The starting design is a nanobody modelled against an MPN domain-containing protein from Bacteroidales. Every structure here is computed, and every change in binding is a prediction rather than a measurement.

Target: MIVNEQEPHYAGKDATPMAPVRTVKEMDEDEQPREKAFSHGVSVLSVPELLAVILRTGIPGKPITEMMREMMRANDGRLHTLERRSRAEIMSIKGIGRTKAIQIEAVMELIRRYTAETASEDPVIRCSQDIFRVMQPRIGNLAHEEIWVLLLARNNRIIRMFRASQGGISASVFDIKVVMKEALVENASTLALCHNHPSGNLTSSRSDDDMTEKCATACRNLDIHMLDHLIITAQGYFSYRDRGLMP

Starting design: QVQLQESGGGLVQAGGSLRLSCAASERTSRLETMGWFRQGPGKEREFAAAISIFLGRTYYADSVKGRFTISRDNDKNTVYLQMNSLKPDDTAVYYCAAAEDYNRRRIPKVSGYDYWGQGTQVTVSS

Folding the sequences together gives this model.
């Protein structure tokens, strides 16, 4: 078979020293995060891998994945620290020039705008995990039990969150009158209970079940929807609704 | 008992900026709502801005919206009020306030807060 491929090979190439170029292995490594994202979704990617997808290519001797790992290590593994860097500081990483620095700045600006959008909206509960996210930082690591109530509007926006227990009172002390009074004052449509187990035990007790039933009965009588009861620990949660245990 | 310490007040020219800080004593894990109120000469204490610590929701009075930004530092139990484009009408004593619970309808109300700082003077000259 006749293949004519010699003319470009002849012109100008044999007299010029070649500048360093990326190897085939380095080019393949640069594409690995995109291939991983295509095959398994972006949610499986690490932060450096996400950045590598966006910035695309490295330089000779340093694939984009290694460059992004280096950048994140220089910023304590935190996007917050990276956000605070000046352009000049970002460009101090070998291989990050003007284009890559602007790309990084654009990503950080999108994150800022997304955060600002959510901060201006009332939070909405869509699932038990949303309750856990809100409440775990508050009570998940306490050395004593606290009982908390979330009051929600008809669209499940959080309108109030308050402690229903007194001064470190055990989980067996629960004043339904106080809870229902507050629910009526706020015109709540929906209510969720939360409490923590300092022991880390993610099983409900008989006392927890009694509290859940008492609250559910009171809510029913007052036309308030009892959404869930969560038991929260440092590592996870137990949801009455998810387990089909709501009375 | 929670104690609140304000800092960052002072004198600034109109159009300028100041950043107020409010540090809560130990037990900031007990606080859900923190905010800023201000009291101008001869006026009642009025709401400026607030943040729900764990919900991340921010609130602003209409008079400061777009000019003031409330934020917090998770690592330091500190809330900040960045005040930009200051006007003489912003002259006031600024008070930090905090509550252990979250109550959406009481965010702009003095009655919604359990703990108060001593206040810091902000003066905006023309």
């Amino acid at each position: 078979m006749i293949v004519n491929e010699q003319e470009p090979h002849y012109a100008g190439k044999d007299a010029t020293p070649m500048a360093p170029v990326r190897t085939v292995k380095e080019m393949d490594e640069d594409e690995q995060p995109r291939e991983k994202a295509f095959s398994h979704g972006v949610s499986v990617l690490s932060v450096p891998e996400l950045l590598a997808v966006i910035l695309r290519t490295g330089i000779p001797g340093k694939p984009i994945t290694e460059m992004m790992r280096e950048m994140m290590r220089a910023n304590d593994g935190r996007l917050h620290t990276l956000e605070r860097r000046s352009r000049a500081e970002i460009m101090s990483i070998k291989g990050i020039g003007r284009t890559k620095a602007i790309q990084i700045e654009a990503v950080m600006e999108l994150i800022r705008r997304y955060t600002a959008e959510t901060a201006s909206e009332d939070p909405v509960i869509r699932c038990s995990q949303d309750i856990f996210r809100v409440m775990q930082p508050r009570i998940g690591n306490l050395a004593h039990e606290e009982i908390w109530v979330l009051l929600l509007a008809r669209n499940n926006r959080i309108i109030r969150m308050f402690r229903a227990s007194q001064g470190g009172i055990s989980a067996s002390v629960f004043d339904i009158k106080v809870v229902m009074k507050e629910a009526l004052v706020e015109n709540a449509s929906t209510l969720a209970l939360c409490h923590n187990h300092p022991s880390g035990n993610l099983t409900s007790s008989r006392s927890d079940d009694d509290m859940t039933e008492k609250c559910a009965t009171a809510c029913r009588n007052l036309d308030i929807h009892m959404l869930d009861h969560l038991i929260i620990t440092a590592q996870g949660y137990f949801s009455y609704r998810d387990r089909g245990l709501m009375p | 008992q929670v104690q609140l310490q304000e800092s960052g007040g002072g004198l600034v020219q109109a159009g300028g900026s100041l950043r107020l800080s409010c540090a809560a004593s130990e037990r900031t894990s007990r606080l859900e709502t923190m905010g800023w109120f201000r009291q101008g000469p001869g006026k009642e204490r009025e709401f400026a801005a607030a943040i729900s610590i764990f919900l991340g929701r921010t609130y602003y009075a209409d008079s400061v919206k777009g000019r003031f930004t409330i934020s917090r530092d998770n690592d330091k139990n500190t809330v900040y009020l960045q005040m930009n484009s200051l006007k003489p009408d912003d002259t006031a004593v600024y008070y930090c306030a905090a509550a252990e619970d979250y109550n959406r309808r009481r965010i702009p109300k003095v009655s919604g807060y359990d703990y108060w700082g001593q206040g810091t003077q902000v003066t905006v000259s023309s």

Numbering runs sequentially along each chain, with no antibody scheme. The nanobody's CDR3 lies along a target strand, where its Y102 and R104 form backbone hydrogen bonds with the target's M161 and I159. CDR2 sets L55 in a hydrophobic patch and reaches the target's A119 to D122, while CDR1 sits by the target's R138. Each design is compared with the parent sequence, the best one so far.

## Design 1: positions 55 and 101

What does L55G/D101L do to this arrangement? It is predicted to impair binding severely, and no reliable pose emerges. L55 fills the patch formed by the target's P123, V134, I158 and M161, while D101 pairs with the target's R160. Glycine offers no side chain and leucine no charge, so either replacement could be responsible.

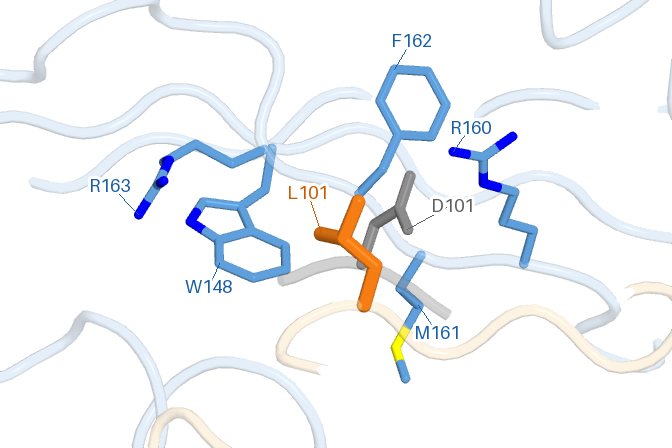
D101L beside the target's R160 and F162, with the old side chain gray, the new one orange and target residues blue. Throughout, dashed lines are the polar contacts of just the one model drawn; only those that persist from model to model count as bonds in the text.

## Design 2: positions 31 and 55

How does L31F/L55T fare? The pair is predicted to impair binding. In CDR1, L31 only grazes the target's R138, and F31 finds no lasting contact. T55 merely brushes the target's P123, and the binder's T58 loses its backbone-to-backbone bond with the target's A119. Threonine is probably too short and polar for leucine's patch.

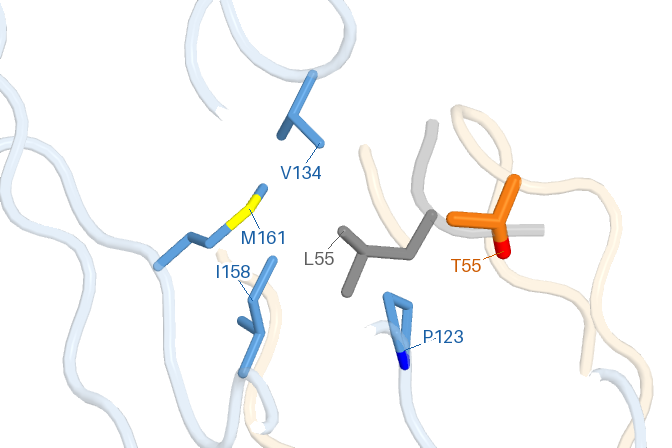
L55T with the target's P123, V134, I158 and M161.

## Design 3: positions 32 and 54

And what of E32L/F54Y? This design is predicted to improve binding and becomes the parent sequence. E32 rests against the target's M161, whereas L32 also reaches the target's W148 and R138. Y54 lies against the target's P137 and R138, as phenylalanine did. Exchanging a charge for a hydrophobic group beside methionine and tryptophan plausibly helps, though neither replacement is tested alone.

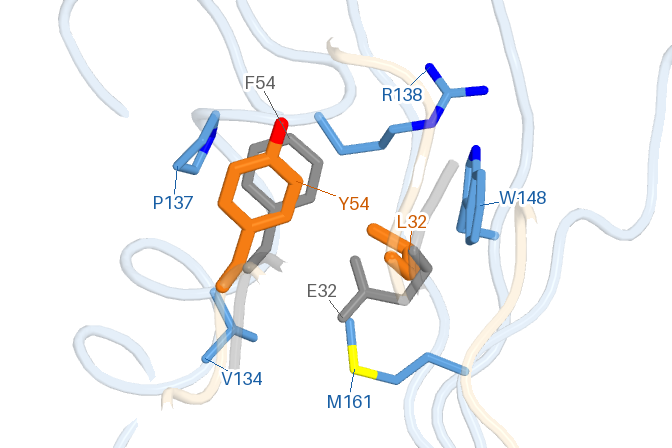
E32L/F54Y with the target's P137, R138, W148 and M161.

## Design 4: positions 57 and 103

What follows from R57N/N103H? Predicted binding is essentially unchanged, so the parent sequence stays. N57 gives up arginine's salt bridge to the target's D122 but keeps hydrogen bonds to the target backbone at A119 and E121. In CDR3, H103 preserves asparagine's contact with the target's R160 and its hydrogen bond to the target's E186. That salt bridge from position 57 appears dispensable.

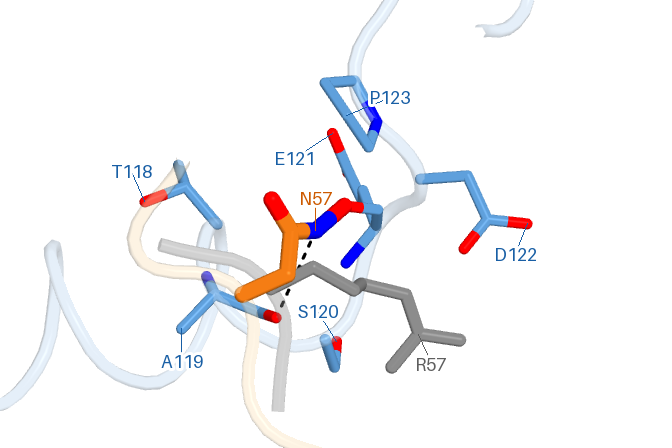
R57N beside the target's A119 to P123.

## Design 5: positions 55 and 57

Where does L55W/R57N lead? It is predicted to impair binding. W55 touches the same target residues as leucine, but the binder's Y54 moves from the target's P137 and R138 toward R133 and V134, and the binder's L32 loses the target's W148. Since R57N was tolerated in design 4, the likelier cause is a tryptophan bulky enough to displace its neighbors.

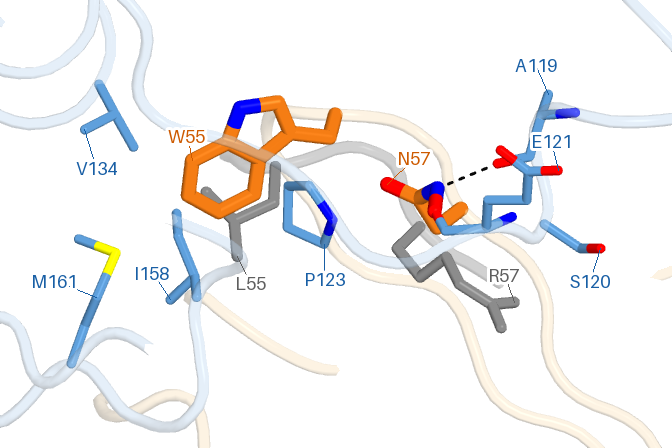
L55W/R57N with the target's A119, E121, P123, V134 and M161.

## Design 6: positions 103 and 105

What happens in CDR3 with N103H/R105K? Little or no change in binding is predicted. H103 again hydrogen-bonds to the target's E186, and K105 keeps the salt bridge that arginine made to that glutamate, though with less packing. A hydrogen-bond donor and a positive charge seem to serve here in either form.

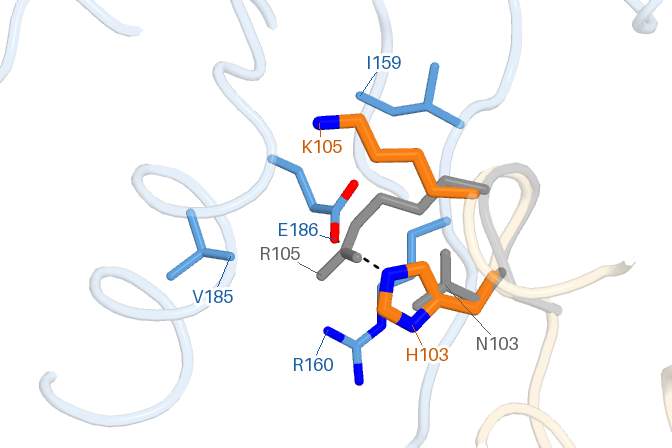
N103H/R105K near the target's R160 and E186.

## Design 7: positions 57 and 105

How about R57I/R105H? Together they are predicted to impair binding. I57 trades arginine's polar contacts for packing against the target's P123, and the binder's T58 loses its hydrogen bonds to the target's A119. Histidine, usually uncharged, reduces the salt bridge from position 105 to the target's E186 to a hydrogen bond. The lost charge pair or the loosened T58 could each contribute.

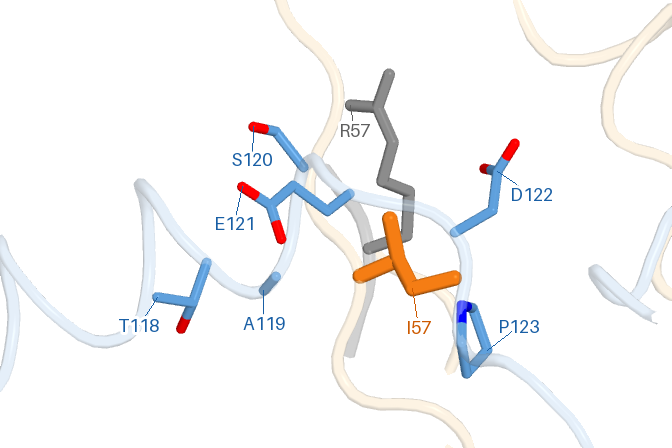
R57I beside the target's A119 to P123.

## Design 8: positions 59 and 102

What comes of Y59K/Y102E? The model predicts severely impaired binding and cannot place the nanobody with confidence. Y59 only skims the target's D122, but Y102 lies along the target strand from I158 to M161. Putting a charged glutamate in place of that broad ring is the more likely cause.

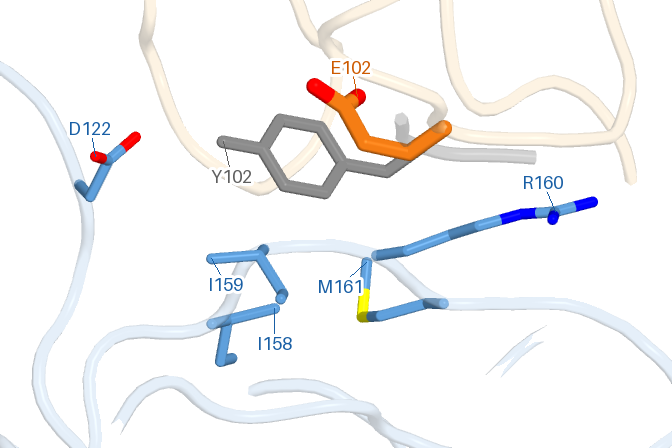
Y102E against the target's I158 to M161.

## Design 9: positions 58 and 102

What should we expect from T58V/Y102P? This pair is predicted to impair binding greatly, leaving no dependable pose. Proline lacks both tyrosine's aromatic ring and the backbone NH used in strand pairing, so it probably disrupts the link to the target's M161. Valine also removes the hydroxyl of T58, which sits beside the target's A119.

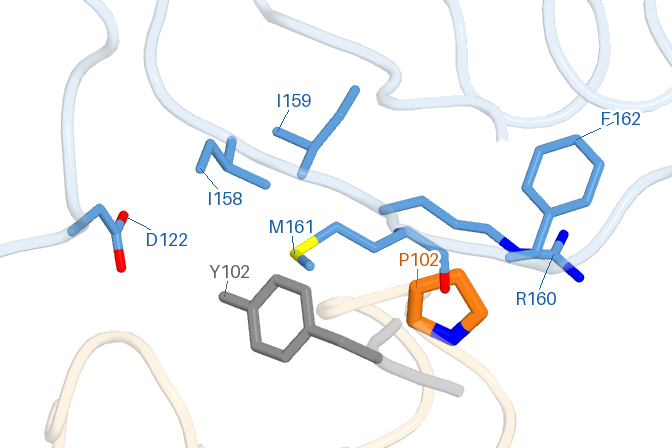
Y102P, laid onto the earlier design's pose, with the target's I158 to F162.

## Design 10: positions 30 and 54

What is the effect of R30S/Y54S? Binding is predicted to stay about level. S30 still touches the target's R138, without arginine's like charge. S54 gives up the ring's packing against the target's P137 and R138 and only brushes the target's V134 and M161. Relief of repulsion may offset lost packing, or neither position may matter much.

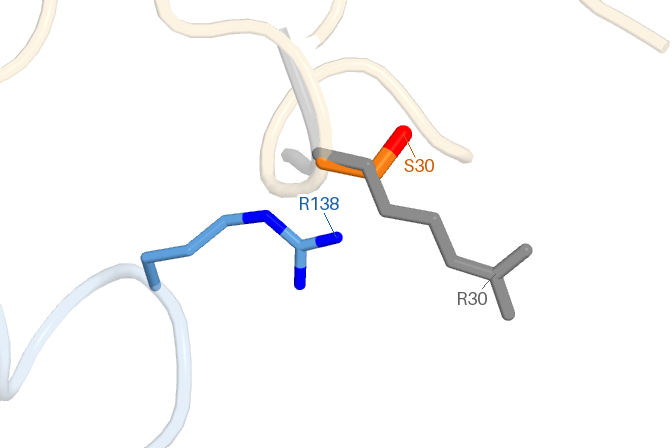
R30S beside the target's R138.

## Design 11: positions 103 and 104

How does the interface respond to N103L/R104G? A large impairment of binding is predicted, with no trustworthy pose. Leucine cannot make the hydrogen bond from N103 to the target's E186. Glycine removes the salt bridge from R104 to the target's D122, along with side-chain packing against the target's I159, and may make the loop more flexible.

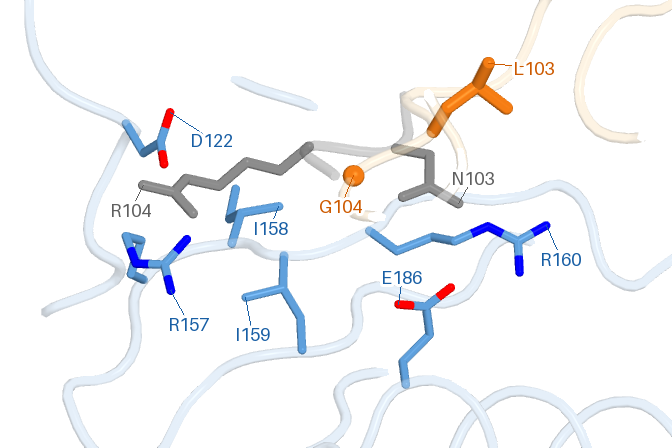
N103L/R104G with the target's D122, I159, R160 and E186.

## Design 12: positions 57 and 102

Where do we land with R57K/Y102N? The design is predicted to impair binding sharply, and its pose shifts. K57 keeps only the salt bridge to the target's D122. N102 hydrogen-bonds to the target backbone at M161 but loses tyrosine's packing along the strand, and the binder's L55 slips off the target's V134. Because position 57 tolerated asparagine, the missing ring is the stronger suspect.

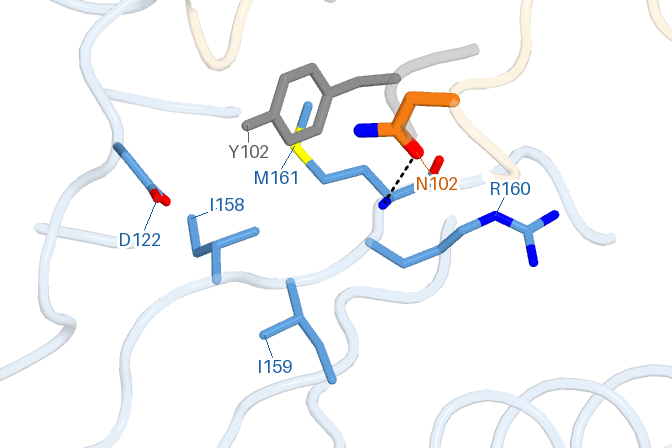
Y102N against the target's I158 to M161.

## Design 13: positions 103 and 104

What does N103K/R104F bring? Here binding is predicted to be heavily impaired. K103 loses the hydrogen bond to the target's E186 and sets a positive charge beside the target's R160. F104 keeps the backbone bond and packing with the target's I159 but cannot form a salt bridge with the target's D122. Backbone pairing apparently cannot make up for poorly matched charges.

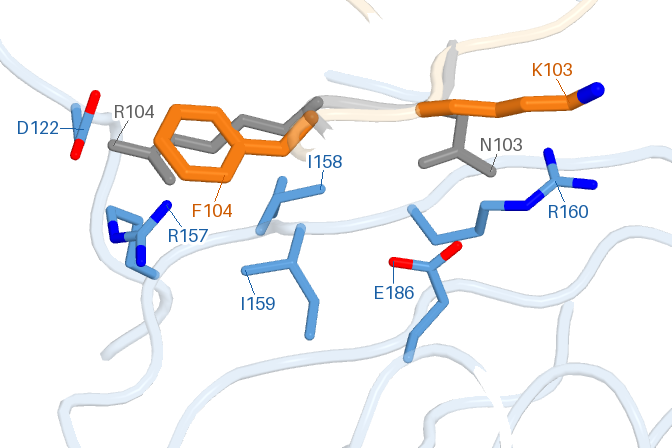
N103K/R104F with the target's D122, I159, R160 and E186.

## Design 14: positions 102 and 105

And if we make Y102D/R105K? These replacements are predicted to impair binding severely, and the model settles on no reliable pose. K105 kept its salt bridge to the target's E186 in design 6, which points to D102. A short, charged side chain is probably a poor substitute for a ring beside the target's I158 and M161.

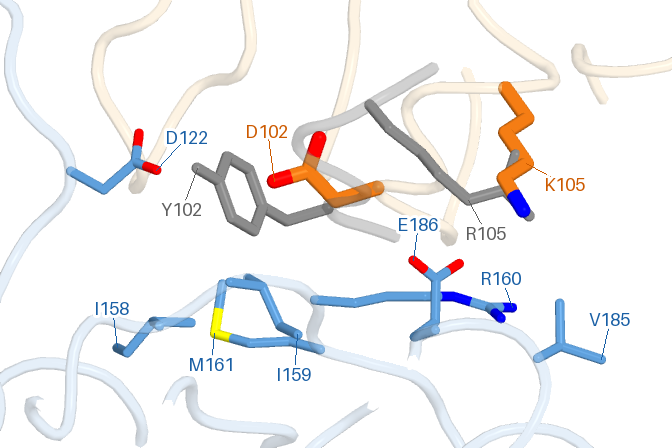
Y102D/R105K with the target's I158, M161 and E186.

## Design 15: positions 30 and 54

What results from R30Y/Y54F? The combination is predicted to impair binding. Y30 sheds arginine's like charge but scarcely reaches the target's R138, while F54 meets the target's P137 and R138 just as tyrosine did. The binder's E100 even gains a salt bridge to the target's R163, so the contacts do not explain the decline.

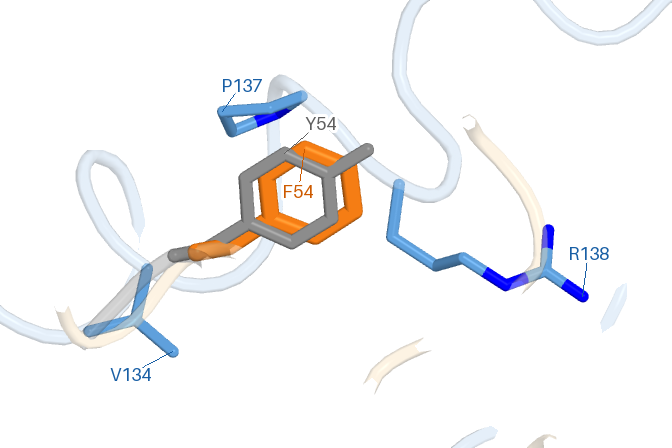
Y54F with the target's V134, P137 and R138.

## Design 16: positions 57 and 59

What do we get from R57N/Y59F? It is predicted to improve binding and becomes the parent sequence. N57 now lies against the target's P123, without arginine's salt bridge or hydrogen bonds, and F59 skims the target's D122 as tyrosine did. These contacts do not account for the gain. R57N brought no improvement with its earlier partners, so Y59F or the combination may matter.

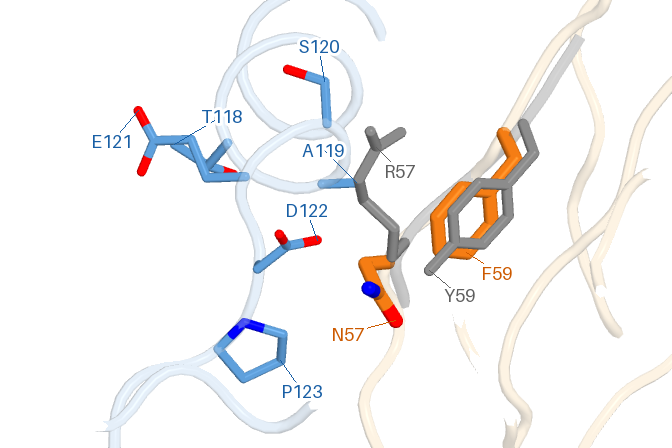
R57N/Y59F beside the target's A119 to P123.

## What this target asks of a binder

The best design overall carries E32L/F54Y/R57N/Y59F. It is predicted to bind far better than the starting design, with a confidently modelled interface.

Final design: QVQLQESGGGLVQAGGSLRLSCAASERTSRLLTMGWFRQGPGKEREFAAAISIYLGNTFYADSVKGRFTISRDNDKNTVYLQMNSLKPDDTAVYYCAAAEDYNRRRIPKVSGYDYWGQGTQVTVSS

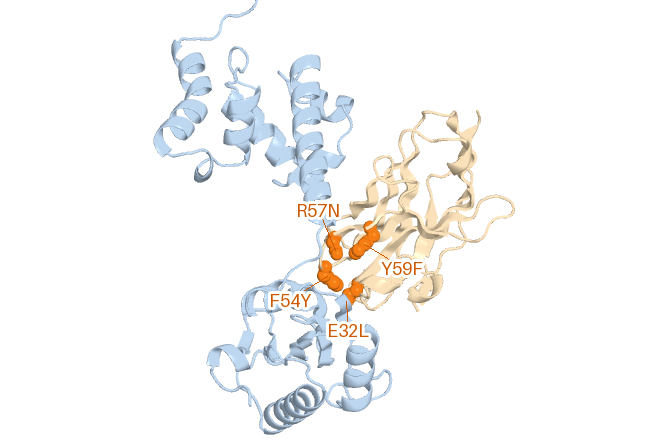
The final complex, with the target pale blue, the binder pale orange and side chains that differ from the start as orange spheres.

The predictions favor a CDR3 paired with the target strand, with Y102 lying along the target's I158 to M161. Around it they favor complementary polar groups: D101 for the target's R160, R104 for the target's D122, and both asparagine or histidine at 103 and arginine or lysine at 105 for the target's E186.

They also favor medium-sized hydrophobic side chains, with L55 in the patch by the target's V134 and L32 against the target's W148 and M161. The best design holds the binder's T58 to the target's A119 through the backbone and has N57 with F59. Binder positions 30 and 54 give mixed evidence.

The replacements to avoid, on these predictions, are small polar residues, acids or proline at 102, much smaller or larger residues at 55, and those that break the polar pairings at 101 and 103 to 105. Because replacements always come in pairs, each single-position preference remains an inference.